Mutations in a minibinder designed against a calponin-homology domain

The target was a calponin-homology (CH) domain-containing protein from Endopterygota.

Target sequence: MDKEAQEWIETVLEFKFPGGETYEDVLKDGQVLCRLINKLKPGSVAKINESGGQFKMMENLNNFQKALKEYGVADVDVFQTVDLWEKKDISNVTNTIFALGRA

Starting binder sequence: SRRKRELLEILEDLADVLERMAEQAETERARRDYESVVARMRAVLRNAERVSLQDVKEALGKVVEVAEKQAPGNSFNRLMAAILKRELAQ

Backbone model:
Amino acid sequence: MDKEAQEWIETVLEFKFPGGETYEDVLKDGQVLCRLINKLKPGSVAKINESGGQFKMMENLNNFQKALKEYGVADVDVFQTVDLWEKKDISNVTNTIFALGRA
Amino acid sequence: SRRKRELLEILEDLADVLERMAEQAETERARRDYESVVARMRAVLRNAERVSLQDVKEALGKVVEVAEKQAPGNSFNRLMAAILKRELAQ
Repeated sequence: MDKEAQEWIETVLEFKFPGGETYEDVLKDGQVLCRLINKLKPGSVAKINESGGQFKMMENLNNFQKALKEYGVADVDVFQTVDLWEKKDISNVTNTIFALGRA
Repeated sequence: SRRKRELLEILEDLADVLERMAEQAETERARRDYESVVARMRAVLRNAERVSLQDVKEALGKVVEVAEKQAPGNSFNRLMAAILKRELAQ
């Protein structure tokens, strides 16, 4: 499931995840996820934080989640920041990515 | 001090985030709460050389209070509050 989500993201963004990082670590700061939804619908996330501390990176995740809801992903399918940031439920993160792909 | 400097860096990073959260707040009460704490954080940052470690901790404590008022409605606020509580306990 995670591998399928990664391959889809890599195809949409025309980029490969670095070989030395885990799937969840690549996604953690929210930059890839924000780029993904912006590729599908330009302008979905107006600002992507590319530097700063942990709270600015968590803001990326928060903005991605808001953009998902506007894109039409049901609230129940949207992961919570803690699921990714503290690695509490990576399966939920992946399910959100699948939900985005079907919307 | 080293600890004061560390907390000031957190406070600076967080002020930008909370300012944007105030702009996006769904209620006037939430907006006012965020704006109030941002104003306090900016004042501490403007006076960084003169404020004590305790002054910085108090500003971050107000962030925890506002964040907890907005939880459970926002998992970002809940996680932010948990992280800040850990920092303040050190």

All structures and binding changes described here were predicted by computation, not observed experimentally.

Mutating binder Asp13 to Phe and Asn74 to His was predicted to impair binding severely relative to the starting baseline. No reliable complex emerged. Asp13 had hydrogen-bonded to the backbone of target Gly53 and Phe55, where a ring may not fit; Asn74, in a loop, had made no steady contact.

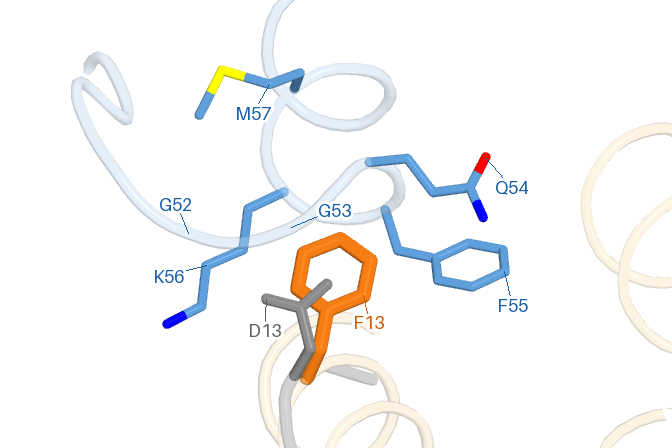
Asp13 to Phe overlaid on the baseline pose near target Gly53 and Phe55, with the old side chain gray, the new orange and target residues blue. Only one of the repeated predictions is pictured each time, with dashes for its possible hydrogen bonds; the text goes by what most predictions agree on, which may be fewer bonds.

Leu14 to Lys with Phe76 to Lys came out far behind in the prediction, without a dependable pose. Leu14, on helix 1, had touched target Phe55, and Phe76, on helix 4, target Met58, Glu59 and Asn62. Burying charges there was probably costly.

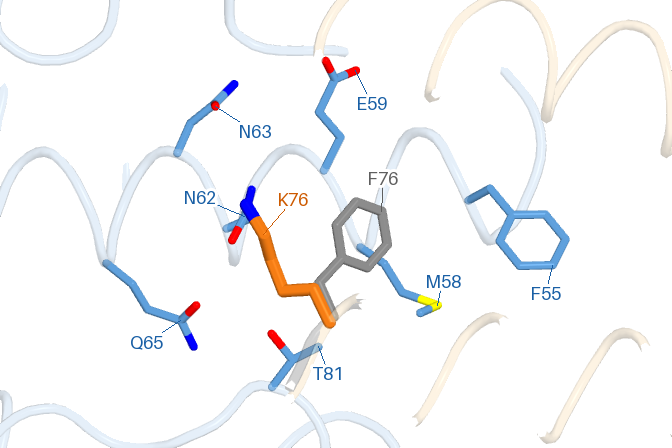
Phe76 to Lys overlaid on the baseline pose near target Met58, Glu59 and Asn62.

Changing Asp13 to Tyr and Ile83 to Tyr greatly impaired predicted binding, leaving the binder's placement uncertain. Ile83 had rested against target Phe55 and Met58, so either new ring could have crowded the surface around Phe55.

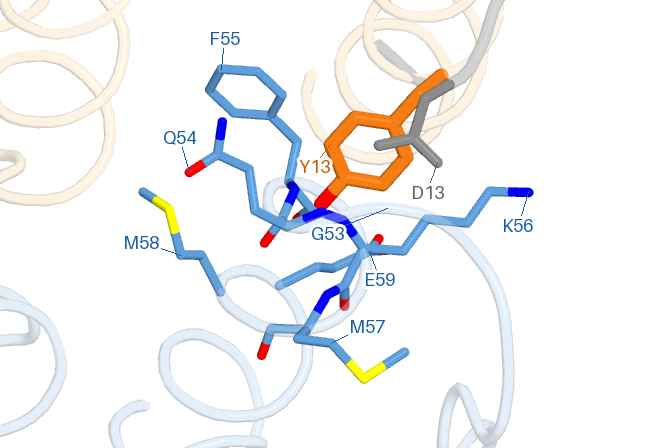
Asp13 to Tyr overlaid on the baseline pose near target Gly53, Phe55 and Lys56.

The mutant combining Ile10 to Tyr and Asp13 to Trp fell far behind in the prediction and had no convincing pose. Ile10 had packed against target Phe55. Every aromatic at binder position 13 had now fared badly, suggesting limited room, although none was tested alone.

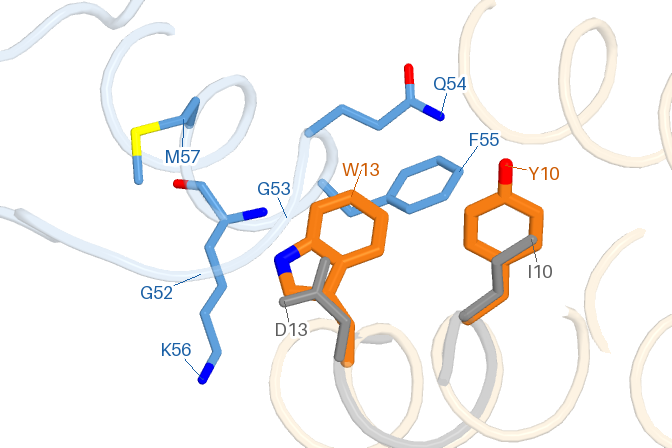
Ile10 to Tyr and Asp13 to Trp overlaid on the baseline pose near target Gly53 and Phe55.

Val17 to Trp with Arg20 to Asn was predicted to impair binding sharply, and gave no trustworthy complex. Val17 had fitted against target Phe55, Lys56 and Glu59, while Arg20 had formed a salt bridge with Glu59. Added bulk, lost charge or both may have been responsible.

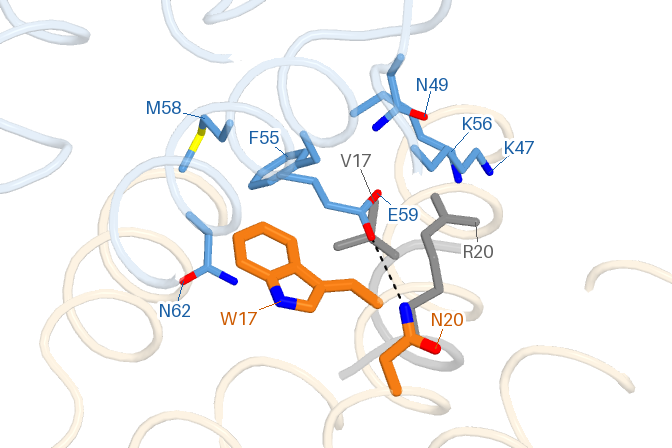
Val17 to Trp and Arg20 to Asn with target Phe55, Lys56 and Glu59.

Asp16 to Phe with Phe76 to Gln left predicted binding about unchanged, and was not kept. Phe16 still lay against target Lys56 but lacked the aspartate's salt bridge, and Gln76 touched only target Asn62. Neither that bridge nor the ring at position 76 appeared indispensable.

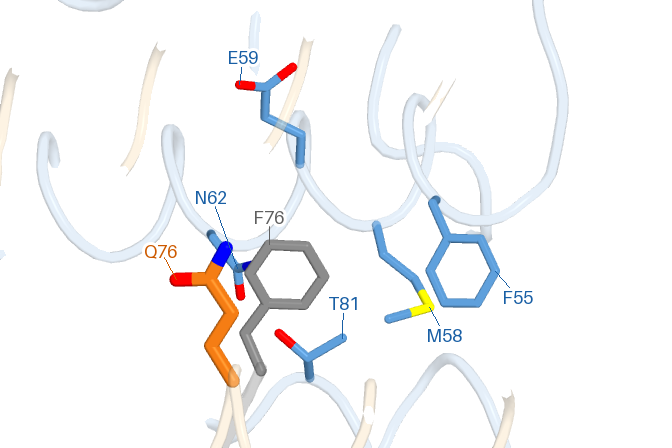
Phe76 to Gln beside target Met58, Glu59 and Asn62.

Mutating Asp13 to Asn and Ala82 to Lys was predicted to improve binding, and this mutant became the baseline. Asn13 hydrogen-bonded to the backbone of target Gly52 instead of Gly53 and Phe55. On helix 4, where Ala82 had made no lasting contact, Lys82 formed a salt bridge with target Glu86. That pairing plausibly helped despite nearby target Lys88, but its contribution was not isolated.

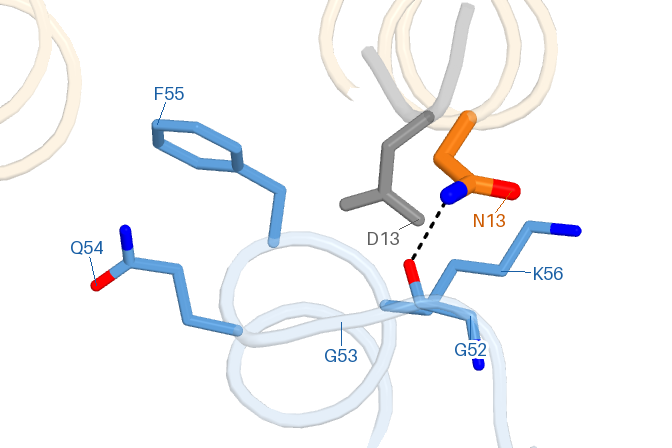
Asp13 to Asn beside target Gly52, Gly53 and Lys56.

Asn13 to Glu with Phe76 to Trp came out behind the new baseline in the prediction. Glu13 hydrogen-bonded to the target backbone at Gly53, Phe55 and Lys56, and Trp76 at Met58, but binder Arg86 lost its salt bridge to target Glu86. New hydrogen bonds evidently did not guarantee a gain.

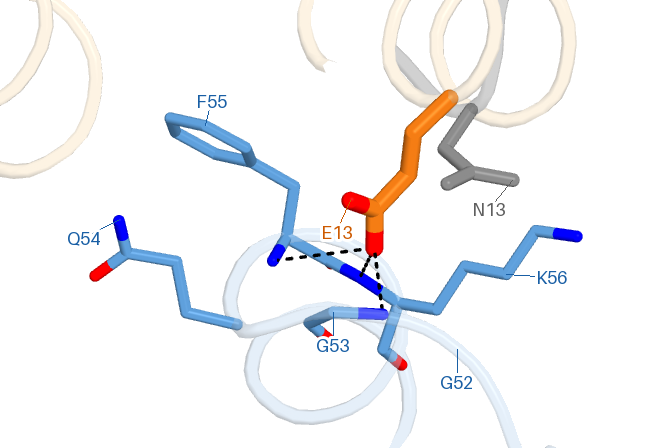
Asn13 to Glu beside target Gly53, Phe55 and Lys56.

Asn13 to Asp with Arg20 to Gly came out roughly level in the prediction, so the baseline stood. Asp13 bonded to the backbone of target Gly53, and Gly20 gave up the salt bridge to target Glu59, suggesting that this bridge was dispensable here.

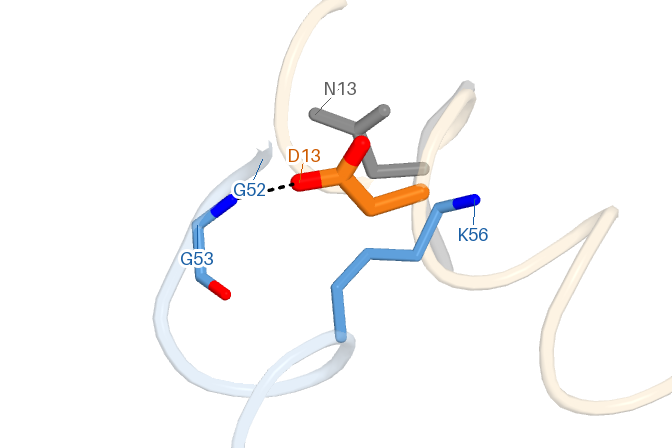
Asn13 to Asp beside target Gly52, Gly53 and Lys56.

Val17 to Asp and Ile83 to Trp together strongly impaired predicted binding, and no reliable pose was found. Aspartate would have faced the like charge of target Glu59, while tryptophan may have been too large beside target Phe55 and Met58.

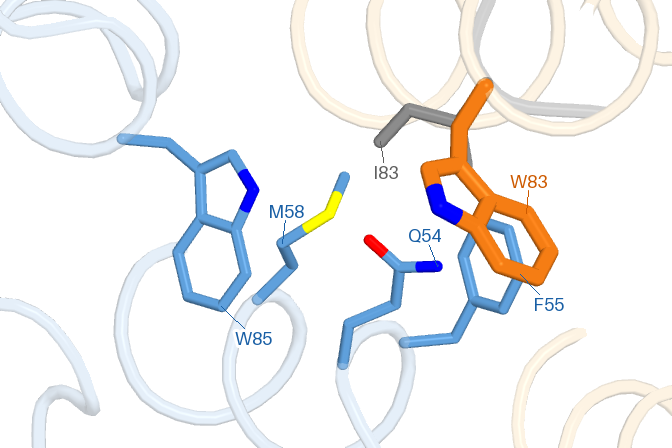
Ile83 to Trp overlaid on the baseline pose near target Phe55 and Met58.

With Asp16 to Val and Phe76 to Val, the design dropped far behind in the prediction. Val16 could not form the salt bridge to target Lys56, and Val76 traded target Met58 and Glu59 for Thr81. The bridge from binder Arg86 to target Glu86 also disappeared. Similar losses at positions 16 and 76 had been tolerated earlier, so the contacts explained this only partly.

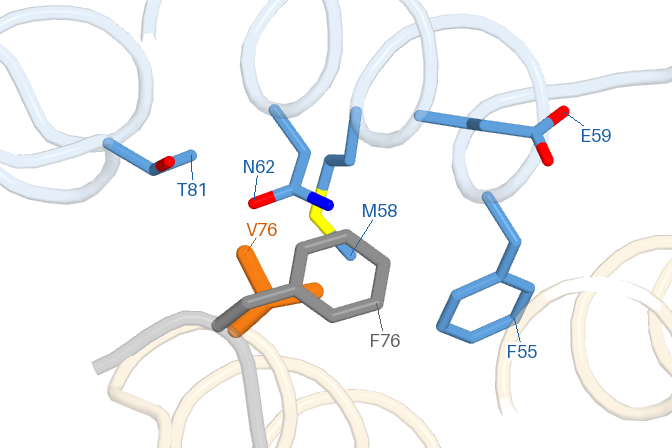
Phe76 to Val beside target Met58, Asn62 and Thr81.

Gln70 to Trp with Ile83 to Thr came out ahead in the prediction, and both were carried forward. Position 70, on helix 3, had no steady target contact before or after. Thr83 retained target Phe55 and Met58 and also touched Gln54. A small, partly polar residue may suit that spot, although an indirect effect of Trp70 could not be excluded.

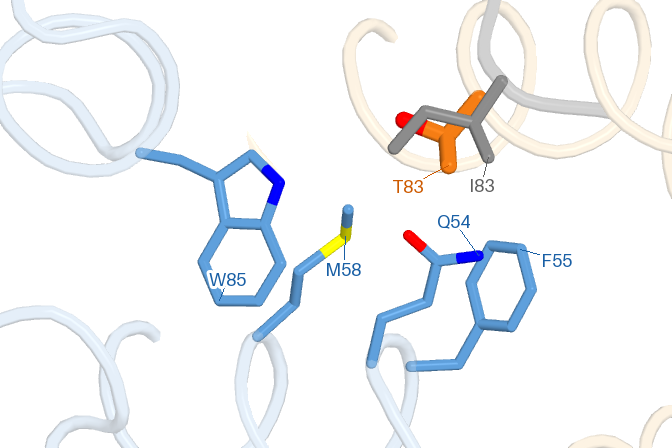
Ile83 to Thr beside target Gln54, Phe55 and Met58.

Phe76 to Val with Leu79 to Ile was predicted to impair binding greatly. Val76 only grazed target Met58, Asn62 and Thr81. Ile79 kept target Met58, Thr81 and Trp85 but exchanged Glu86 for Val82, and binder Thr83 lost touch with Met58. Looser packing around that methionine was a possible cause.

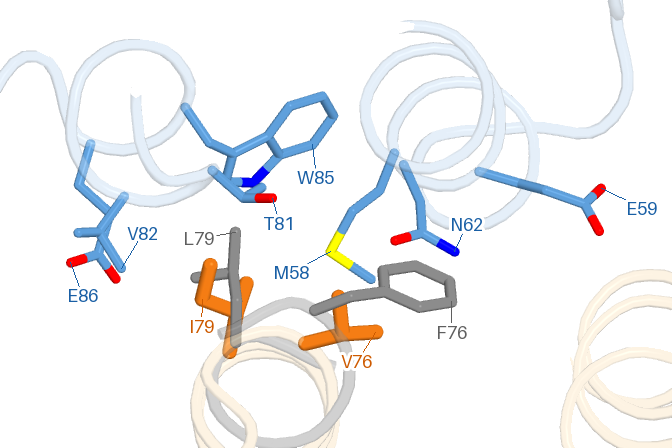
Phe76 to Val and Leu79 to Ile with target Met58, Thr81 and Trp85.

Changing Leu14 to Glu and Phe76 to His put the design far behind in the prediction. His76 kept target Met58 and Asn62 but not Glu59. Glu14 still met target Phe55, placing a carboxylate where leucine had offered a presumably better, hydrophobic match.

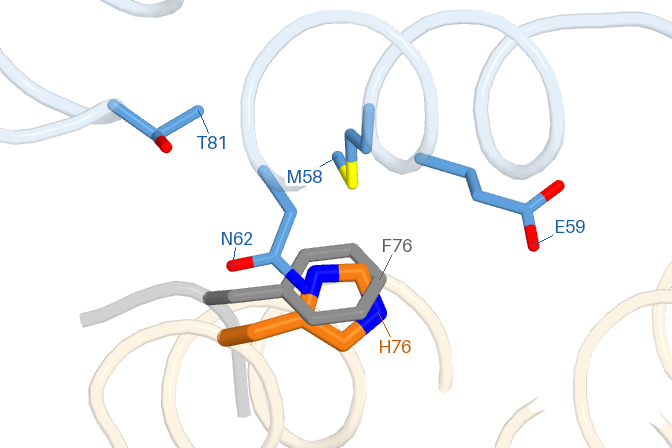
Phe76 to His beside target Met58, Glu59 and Asn62.

For Ile10 to Asn with Met80 to His, binding was predicted to be severely impaired. Both positions stayed against target Phe55, and His80 also reached target Met58. The contacts survived but became more polar, probably making a poorer enclosure for the phenyl ring.

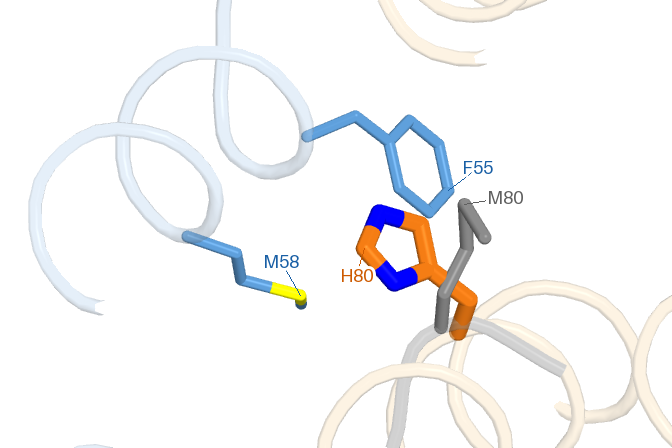
Met80 to His beside target Phe55 and Met58.

Phe76 to Asn with Leu79 to Ala made little difference to predicted binding and was not adopted. Asn76 touched only target Asn62, while Ala79 kept target Met58 and Thr81 but lost Trp85 and Glu86. The contacts did not explain why this reduced packing was tolerated.

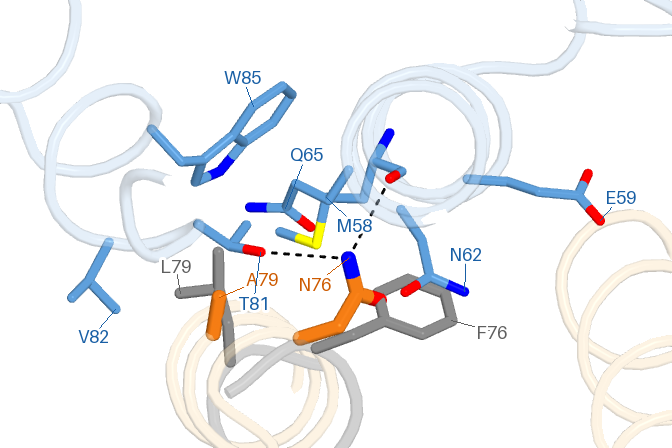
Phe76 to Asn and Leu79 to Ala with target Met58, Asn62 and Thr81.

Leu14 to Ser with Arg20 to Tyr came out far behind in the prediction, with no credible complex. Because removing the salt bridge between Arg20 and target Glu59 had been tolerated before, lost hydrophobic cover on target Phe55 or the bulk of tyrosine seemed likelier causes.

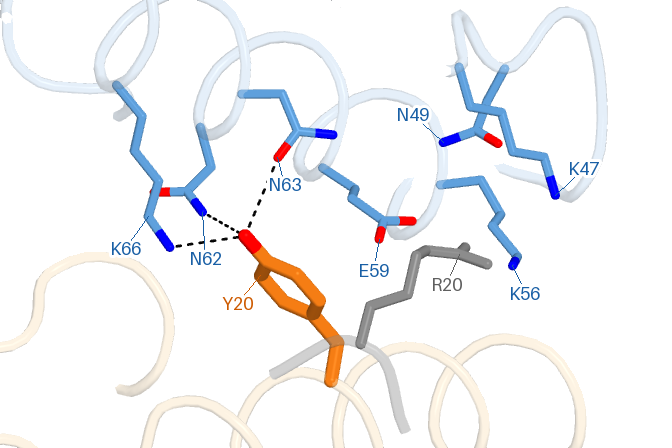
Arg20 to Tyr with target Lys47, Lys56 and Glu59.

Mutating Val17 to Asn and Phe76 to Asn was predicted to impair binding heavily. Asn76 gained hydrogen bonds to target Asn62, Gln65 and Thr81, but Asn17 lost valine's packing against target Lys56 and Glu59, and binder Asp16 parted from Lys56. The weakened hold of helix 1 apparently outweighed the new bonds.

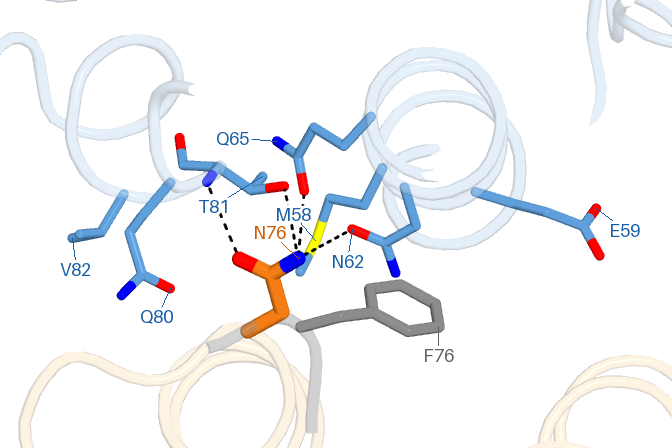
Phe76 to Asn beside target Asn62, Gln65 and Thr81.

Asn13 to Ala with Phe76 to Thr was predicted to improve binding, and both were kept. Ala13 gave up the hydrogen bond to target Gly52 but still touched Lys56. Thr76 packed against target Met58, Asn62 and Thr81 and hydrogen-bonded to Gln65 and Thr81, while binder Asn74 gained a hydrogen bond to Asn62. Threonine resembles valine in shape, so its hydroxyl may explain the contrast with the valine mutants, although the accompanying mutations differed.

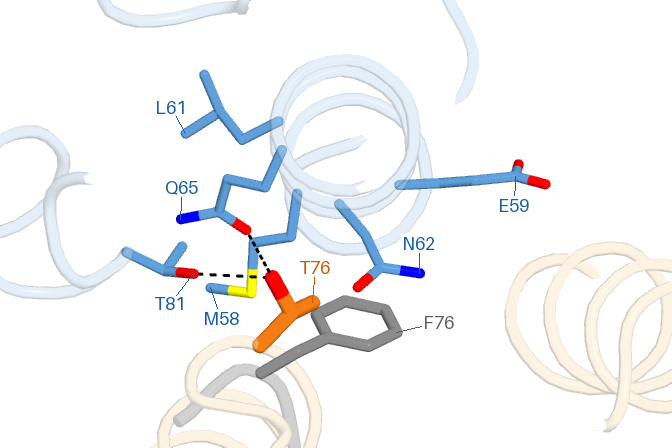
Phe76 to Thr beside target Met58, Asn62, Gln65 and Thr81.

This mutant was the best overall, far ahead of the starting design in the prediction and with a confidently modelled interface. Its net mutations were Asp13 to Ala, Gln70 to Trp, Phe76 to Thr, Ala82 to Lys and Ile83 to Thr.

Final binder sequence: SRRKRELLEILEALADVLERMAEQAETERARRDYESVVARMRAVLRNAERVSLQDVKEALGKVVEVAEKWAPGNSTNRLMAKTLKRELAQ

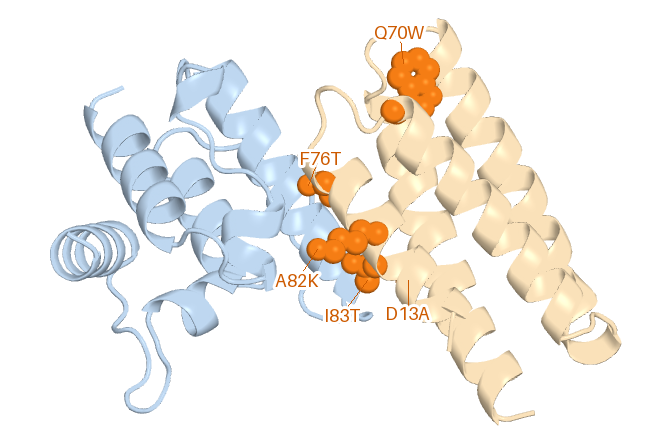
The whole final complex, with the target pale blue, the binder pale orange and side chains differing from the start as orange spheres.

Overall, the predictions favored a hydrophobic enclosure for target Phe55, formed by binder Ile10, Leu14, Met80 and Leu84, with compact Thr83 alongside and Val17 against target Lys56 and Glu59. They also favored a small residue at binder position 13, a threonine at 76 able to pack against target Met58 while bonding to Gln65 and Thr81, and a lysine at 82 facing target Glu86. Binder Ser75 and Arg78 added hydrogen bonds to target Thr81 and Gln80, respectively. The salt bridges of binder Asp16 and Arg20, and the broad packing of Leu79, remained in the final design but seemed less essential. The predictions disfavored polar or charged residues at binder positions 10, 14, 17 and 80, aromatics at 13 and 83, and valine at 76. Because every mutant carried a pair of mutations, these preferences for single positions remained inferences.